Q: An arginine reaches from a target helix to the backbone of a 93-residue minibinder. The target is a bacterial NIPSNAP family protein.

Target sequence: MRLVEILSYRLKPSAAPAFHQLVSEQSAPLLRAWGTDVVAHGISTHEADAYFLIRAYNDRADLQQSQDRFYASAAWRSGPREEIVAKIESALSTQLWLSDAGVEDLRAHNRDAPAG

Starting binder: MTVEELDSEISEVLMTGSFKVESLERIIEEAADEGLLSEGQLRFVNYGSQFVPKKLIVPLMKKAIEKYSKMPSEDAKNAVEYLKKEVESYESS

Structure prediction before any mutation:
């Protein structure tokens, strides 16, 4: 069983292509280098300015410790942070439990989801 | 806005995980204007590391350092030490 976070962003107008590039090339690789399972991320299929980031953790304590450590890190703060946060209008974090197989299904069908 | 009202708004954002960035910016600016940072407000400022520009967070920390440096309590000294490390982290990047 994995605790899955679906982070839903609303982005500033026209920011989604640049945001997706930053996440794909910088944020997601950095998260993975820090041990976070970035399951999938991409522009939402229903709206050009909506973006999702799906991450998996062992439990709530793992989620909190991993995110606290990563977002306080110099690698994040001196890396993509300022460009990423400048493009966000709002966010919502939703957390739910999935089996390992459920996480792998999400990964297989939504990894780097195409823009259309 | 009072300190109690500000703490209540910060707690609500931390509990719900739902926000607009302009609301976080207002909350951070008002915390800087009050010049007070409780431990909960410091955790909220670190939470903002995911969503809020450092140009709003760093001035808040500097104002709090200035105010807490004038206070004789051990809690104020600990807060100054913590805040100086956080400001250095943002500025040495």
């Amino acid at each position: 069983m994995r605790l899955v976070e679906i982070l839903s962003y609303r982005l500033k107008p026209s920011a989604a292509p640049a945001f997706h590039q930053l996440v794909s090339e910088q944020s997601a690789p950095l998260l993975r280098a820090w041990g976070t399972d970035v399951v999938a991320h991409g522009i939402s299929t229903h709206e050009a300015d909506a973006y999702f980031l799906i991450r998996a953790y062992n439990d709530r304590a793992d989620l909190q410790q991993s995110q606290d450590r990563f977002y306080a890190s110099a690698a994040w703060r001196s890396g993509p942070r300022e460009e990423i946060v400048a493009k966000i209008e709002s966010a919502l974090s939703t957390q739910l439990w999935l089996s390992d197989a459920g996480v792998e299904d999400l990964r297989a069908h939504n990894r780097d989801a195409p823009a259309g | 806005m009072t300190v109690e009202e500000l703490d209540s708004e910060i707690s609500e954002v931390l509990m719900t995980g739902s926000f607009k960035v302009e609301s976080l910016e207002r909350i951070i600016e008002e915390a800087a204007d009050e010049g007070l940072l409780s431990e909960g407000q410091l955790r909220f400022v670190n939470y903002g590391s995911q969503f809020v520009p450092k140009k709003l967070i760093v001035p808040l920390m500097k104002k709090a350092i200035e105010k807490y440096s004038k206070m004789p309590s051990e809690d104020a000294k600990n807060a100054v030490e913590y805040l100086k490390k956080e400001v250095e982290s943002y500025e040495s990047s």

How do the two meet?

A: That residue, target Arg81, hydrogen bonds to the binder backbone at Gly48, Ser49 and Val52. Binder Gly17, Phe19 and Val21 also pair, backbone to backbone, with target Ser93, Ala91 and Glu89. All structures and outcomes here come from computation, not from an assay.

Q: What does the binder replacement Tyr90Phe do?

A: It is predicted to be harmless, with no gain, so the start remains the running best. Either ring lies against target Arg77 and Arg81, suggesting that the hydroxyl is dispensable.

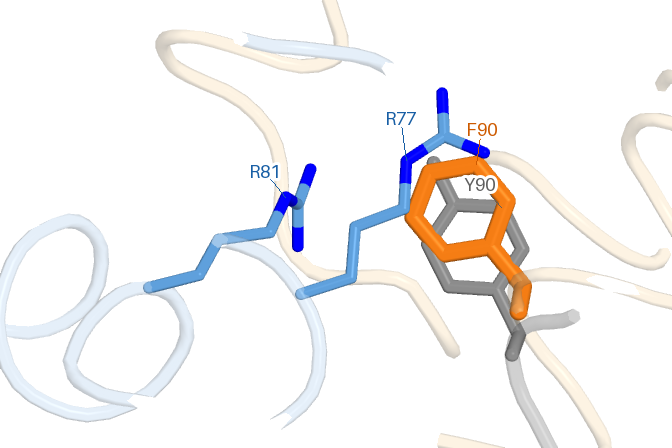
Tyr90Phe beside target Arg77 and Arg81, with the old side chain gray, the new one orange and target residues blue. Throughout, dashed lines are the polar contacts of just the one model drawn; the description keeps to bonds found in a majority of the models.

Q: And Gly17Arg?

A: This mutant comes out neutral and is set aside. Arginine touches target Gln64 and forms a salt bridge with Asp68, while binder Ser18 gains contacts with target Leu92 and Ser93. Losing glycine's backbone bond to target Ser93 may offset those gains.

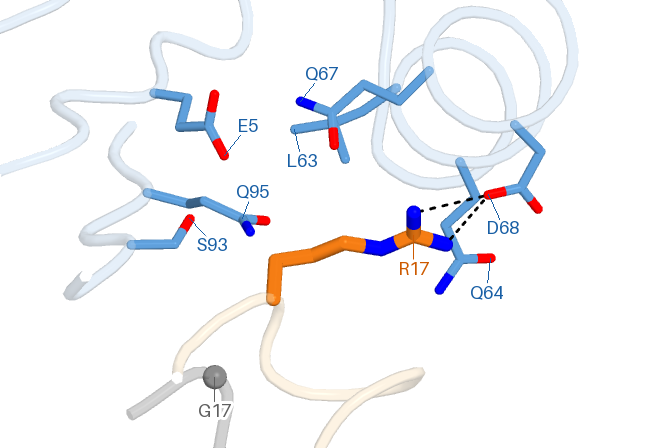
Gly17Arg with target residues including Gln64, Asp68 and Ser93.

Q: How does Val52Trp fare?

A: It is predicted to be severely harmful. Valine's backbone bonds to target Arg81, whereas the mutant cannot be placed reliably. The bulky indole probably does not fit where the chains approach so closely.

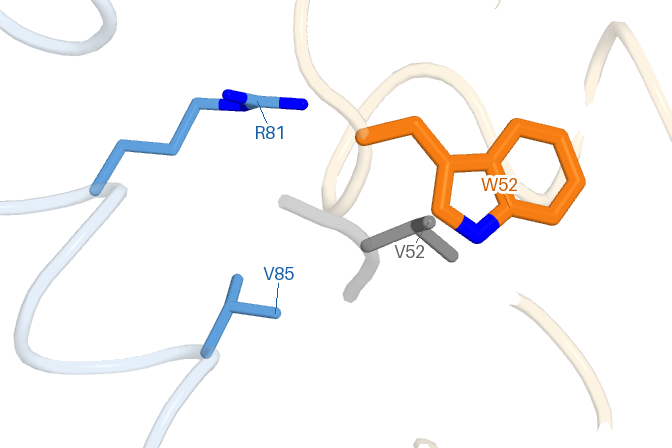
Val52Trp near target Arg81 and Val85.

Q: What about Phe51Arg with Ser93Arg in the binder?

A: The pair is harmful in the prediction. Phe51 originally touches target Ala91, and binder Ser93 touches target Ser78; the mutant's arrangement is uncertain. A charge may suit the nonpolar spot at Ala91 poorly, but either replacement could be responsible.

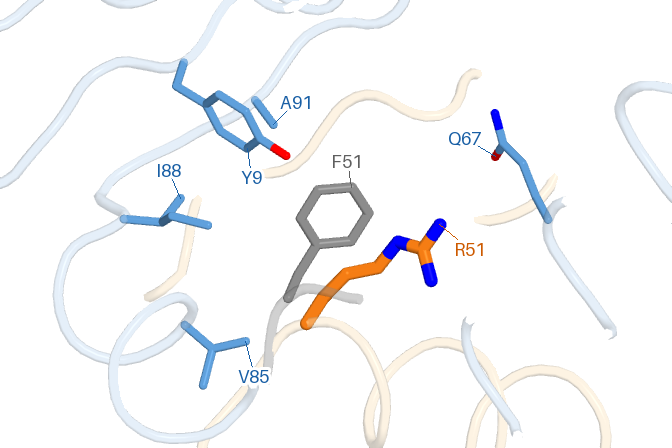
Phe51Arg with target residues including Val85, Ile88 and Ala91.

Q: And Phe19Ile with Lys54Gln?

A: Harm is predicted here too. Phe19 rests on target Ala91 and Lys54 on target Glu82, each also bonding through its backbone. With no trustworthy model of the new contacts, the cause stays open.

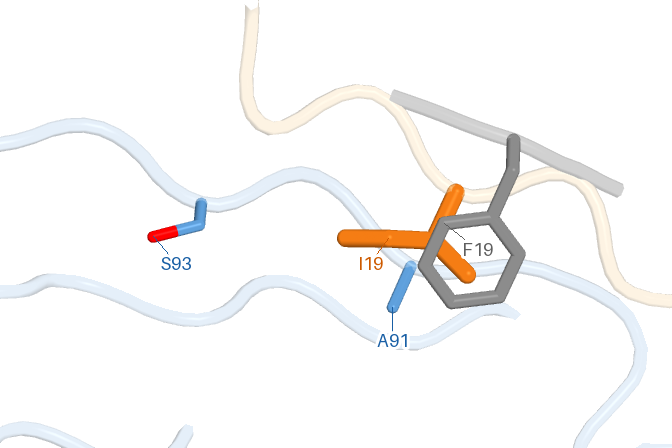
Phe19Ile beside target Ala91 and Ser93.

Q: What happens with Phe51Ile?

A: It is predicted to be harmful, and leaves the binder without a clear placement. Isoleucine is hydrophobic too, so the spot beside target Ala91 seems to need phenylalanine's flat shape or reach.

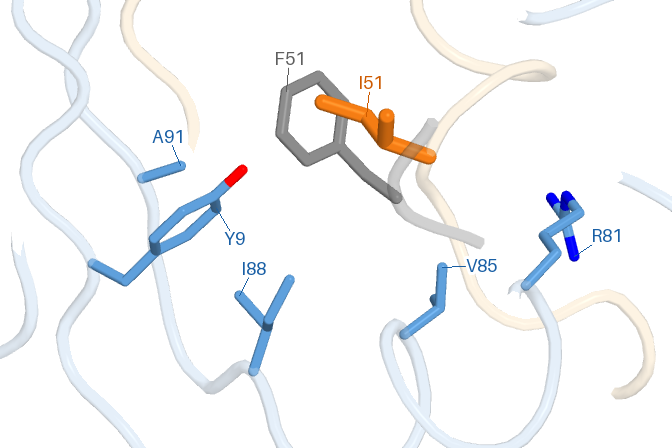
Phe51Ile among target Tyr9, Arg81, Val85, Ile88 and Ala91.

Q: How about Val21Leu with Lys54His?

A: This mutant also comes out harmful, so the start still stands. Val21 nestles against target Ile88 and Glu89, and Lys54 against target Glu82. Either new shape might disturb that fit, but the mutant's structure is too uncertain to tell.

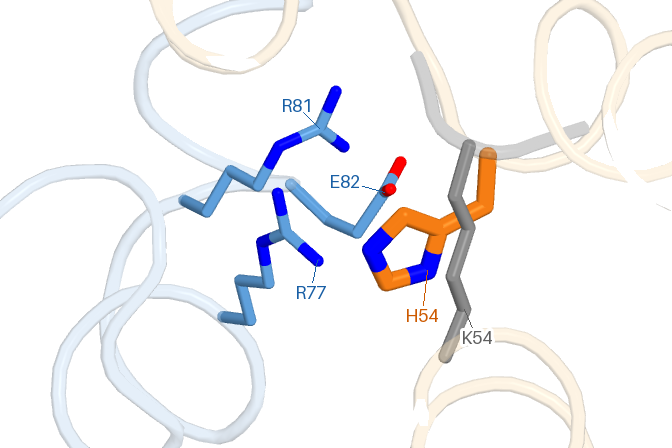
Lys54His near target Arg77, Arg81 and Glu82.

Q: What of Leu56Lys with Tyr90Phe?

A: Together they are predicted to be helpful, and this mutant becomes the running best. Phe90 stays against target Arg77 and Arg81, and binder Ser93 now touches Arg77. Tyr90Phe alone does the same without benefit, which points to Leu56Lys, by itself or in combination. Neither residue at position 56 keeps contact with the target, so the reason is unclear.

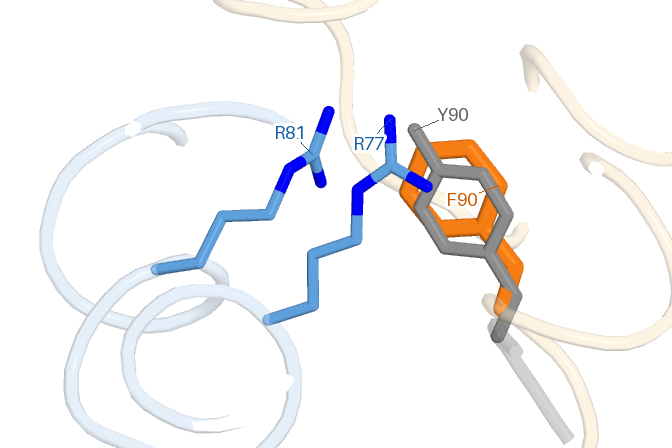
Tyr90Phe against target Arg77 and Arg81.

Q: And Gln50Phe with Lys54Glu?

A: The prediction calls them harmful. Phe50 keeps glutamine's contact with target Tyr71 and adds Trp76. Glu54 retains the backbone bond to target Glu82 but brings negative charges together. Repulsion plausibly outweighs the extra packing, though neither replacement is isolated.

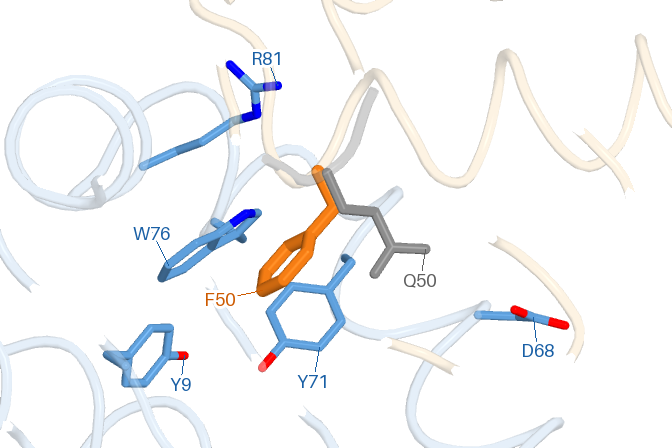
Gln50Phe with target residues including Tyr71 and Trp76.

Q: What do Lys54Pro and Phe90Leu do together?

A: They are predicted to be very harmful, and no dependable complex emerges. Proline lacks the backbone hydrogen that Lys54 offers target Glu82, and leucine lacks the flat ring that lies against target Arg77 and Arg81. Either loss could matter.

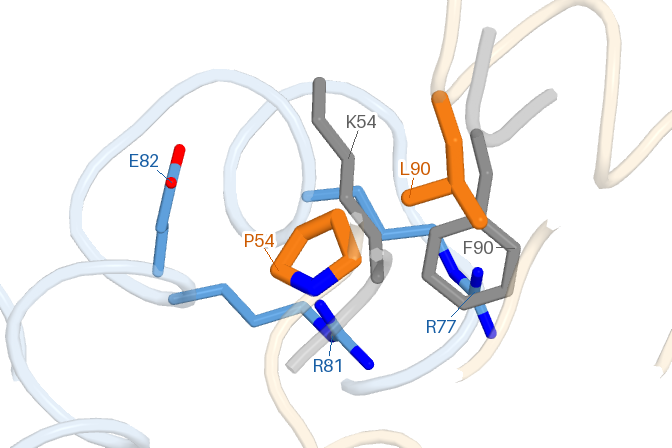
Lys54Pro and Phe90Leu with target Arg77, Arg81 and Glu82.

Q: How does Ser18Tyr with Phe51Trp turn out?

A: Severe harm is again predicted. In the running best, Ser18 only grazes target Ala91 and Leu92, while Phe51 brushes target Arg81 and Val85. Larger rings may crowd the interface, but the mutant's position is too doubtful to show that.

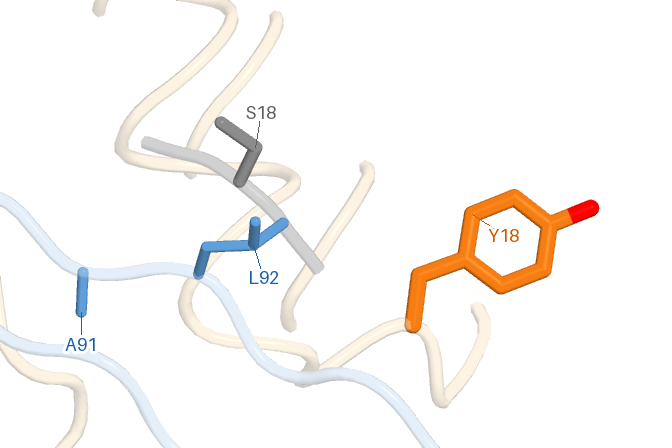
Ser18Tyr, laid onto the earlier design's pose, near target Ala91 and Leu92.

Q: What about Thr2Arg with Gly17Arg?

A: This pair is predicted to be helpful, and both join the running best. Arg17 trades glycine's backbone bond to target Ser93 for packing against target Leu63 and Gln64 and a salt bridge with Asp68. Binder Ser18 picks up target Leu92 and Ser93, while binder Ser93 leaves target Arg77. Position 2 has no lasting contact before or after. Gly17Arg alone is neutral in the starting design, so the gain may depend on Arg2 or on the replacements already carried.

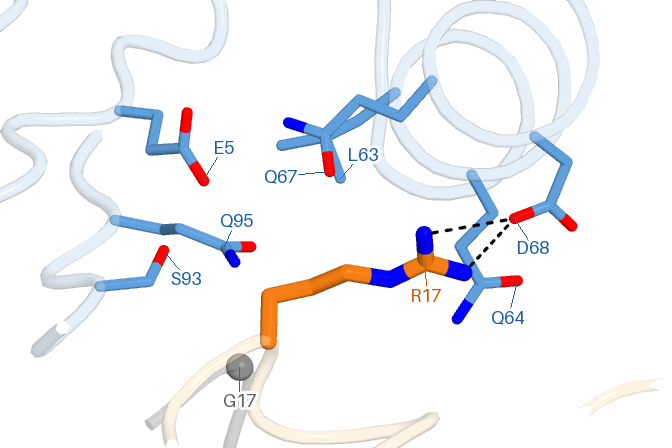
Gly17Arg, with the old binder laid onto the new pose, near target Leu63, Gln64, Asp68 and Ser93.

Q: And Ser8Lys with Leu24Ile?

A: They look harmless but bring no predicted gain, and are dropped. Neither position steadily engages the target in either form.

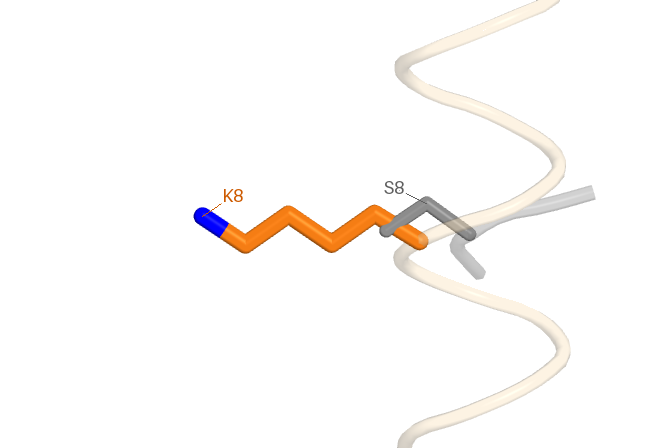
Ser8Lys, with no target residue close enough to draw.

Q: What does Asp7Glu do?

A: It is helpful by prediction and enters the running best. Neither acid holds a contact with the target. Elsewhere, binder Arg17 loses its salt bridge with target Asp68 and makes the backbone bond to target Ser93, while binder Ser93 returns to target Arg77. Glutamate favors helices more than aspartate does, so it may steady the binder's first helix.

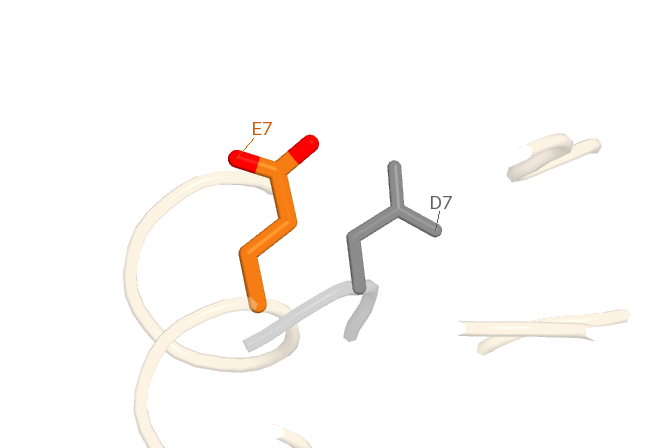
Asp7Glu, with no target residue near enough to show.

Q: How about Met15Arg with Leu24Ile?

A: The predicted effect is neutral, and the running best is unchanged. Old and new side chains alike lack a consistent partner on the target.

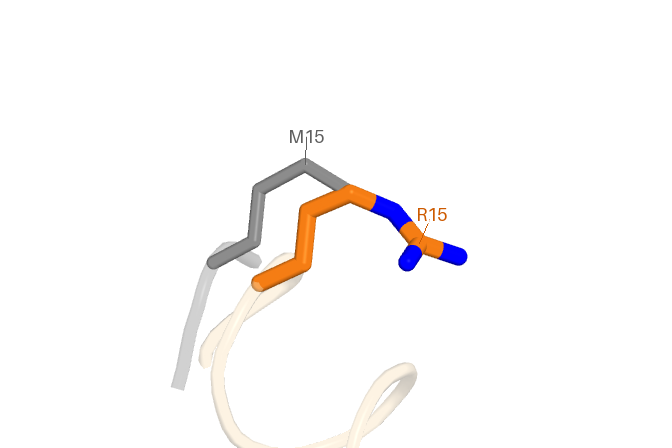
Met15Arg, with no target residue within drawing range.

Q: And Ala64Leu with Asp75Glu?

A: These are predicted to be helpful, and both are kept. The contacts do not explain it: neither position steadily meets the target, and binder Ser18 loses its packing with target Leu92. Both replacements lie in binder helices, so either might support the fold.

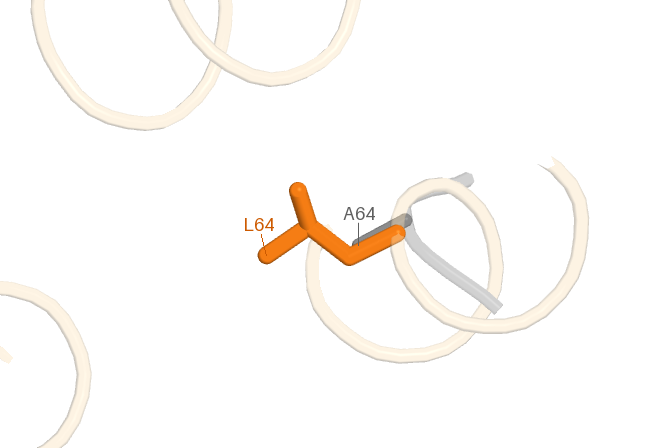
Ala64Leu, with no target residue close enough to appear.

Q: Which design is best overall?

A: That last mutant, which is predicted to be far better than the start and has a confidently modelled interface. It carries Thr2Arg, Asp7Glu, Gly17Arg, Leu56Lys, Ala64Leu, Asp75Glu and Tyr90Phe.

Final binder: MRVEELESEISEVLMTRSFKVESLERIIEEAADEGLLSEGQLRFVNYGSQFVPKKKIVPLMKKLIEKYSKMPSEEAKNAVEYLKKEVESFESS

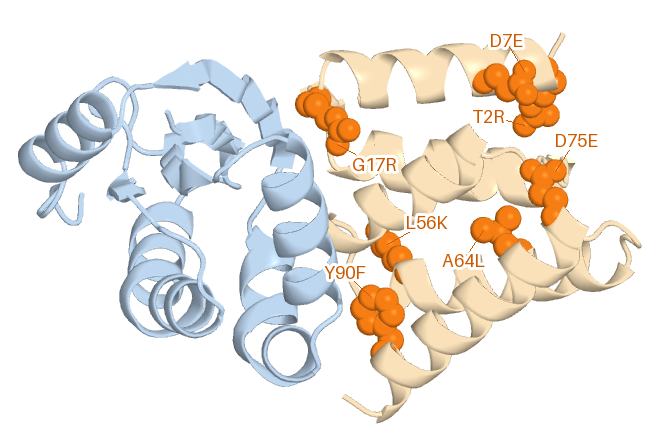
The final complex, with the target pale blue, the binder pale orange and side chains that differ from the start as orange spheres.

Q: So what does this target want from a binder?

A: The predictions favor preserving backbone hydrogen bonds. Binder Arg17, Phe19 and Val21 pair with target Ser93, Ala91 and Glu89; binder Ser49 and Val52 engage target Arg81; and binder Lys54 engages target Glu82.

Around those bonds, they favor an aromatic ring at binder position 90 against target Arg77 and Arg81, with binder Glu86 and Ser89 as polar partners for Arg77. Binder Gln50 and Pro53 rest on target Tyr71 and Val85, and binder Asn46 bonds to target Asp68.

Within the binder, they prefer phenylalanine to isoleucine at 51 and compact valine to tryptophan at 52. Paired replacements argue, less firmly, for keeping Phe19, Val21 and Lys54, and for avoiding acid or proline at 54 and arginine or tryptophan at 51. Every predicted gain includes a helix replacement with no steady target contact, so the favored approach is to conserve the central interface and refine the helices behind it.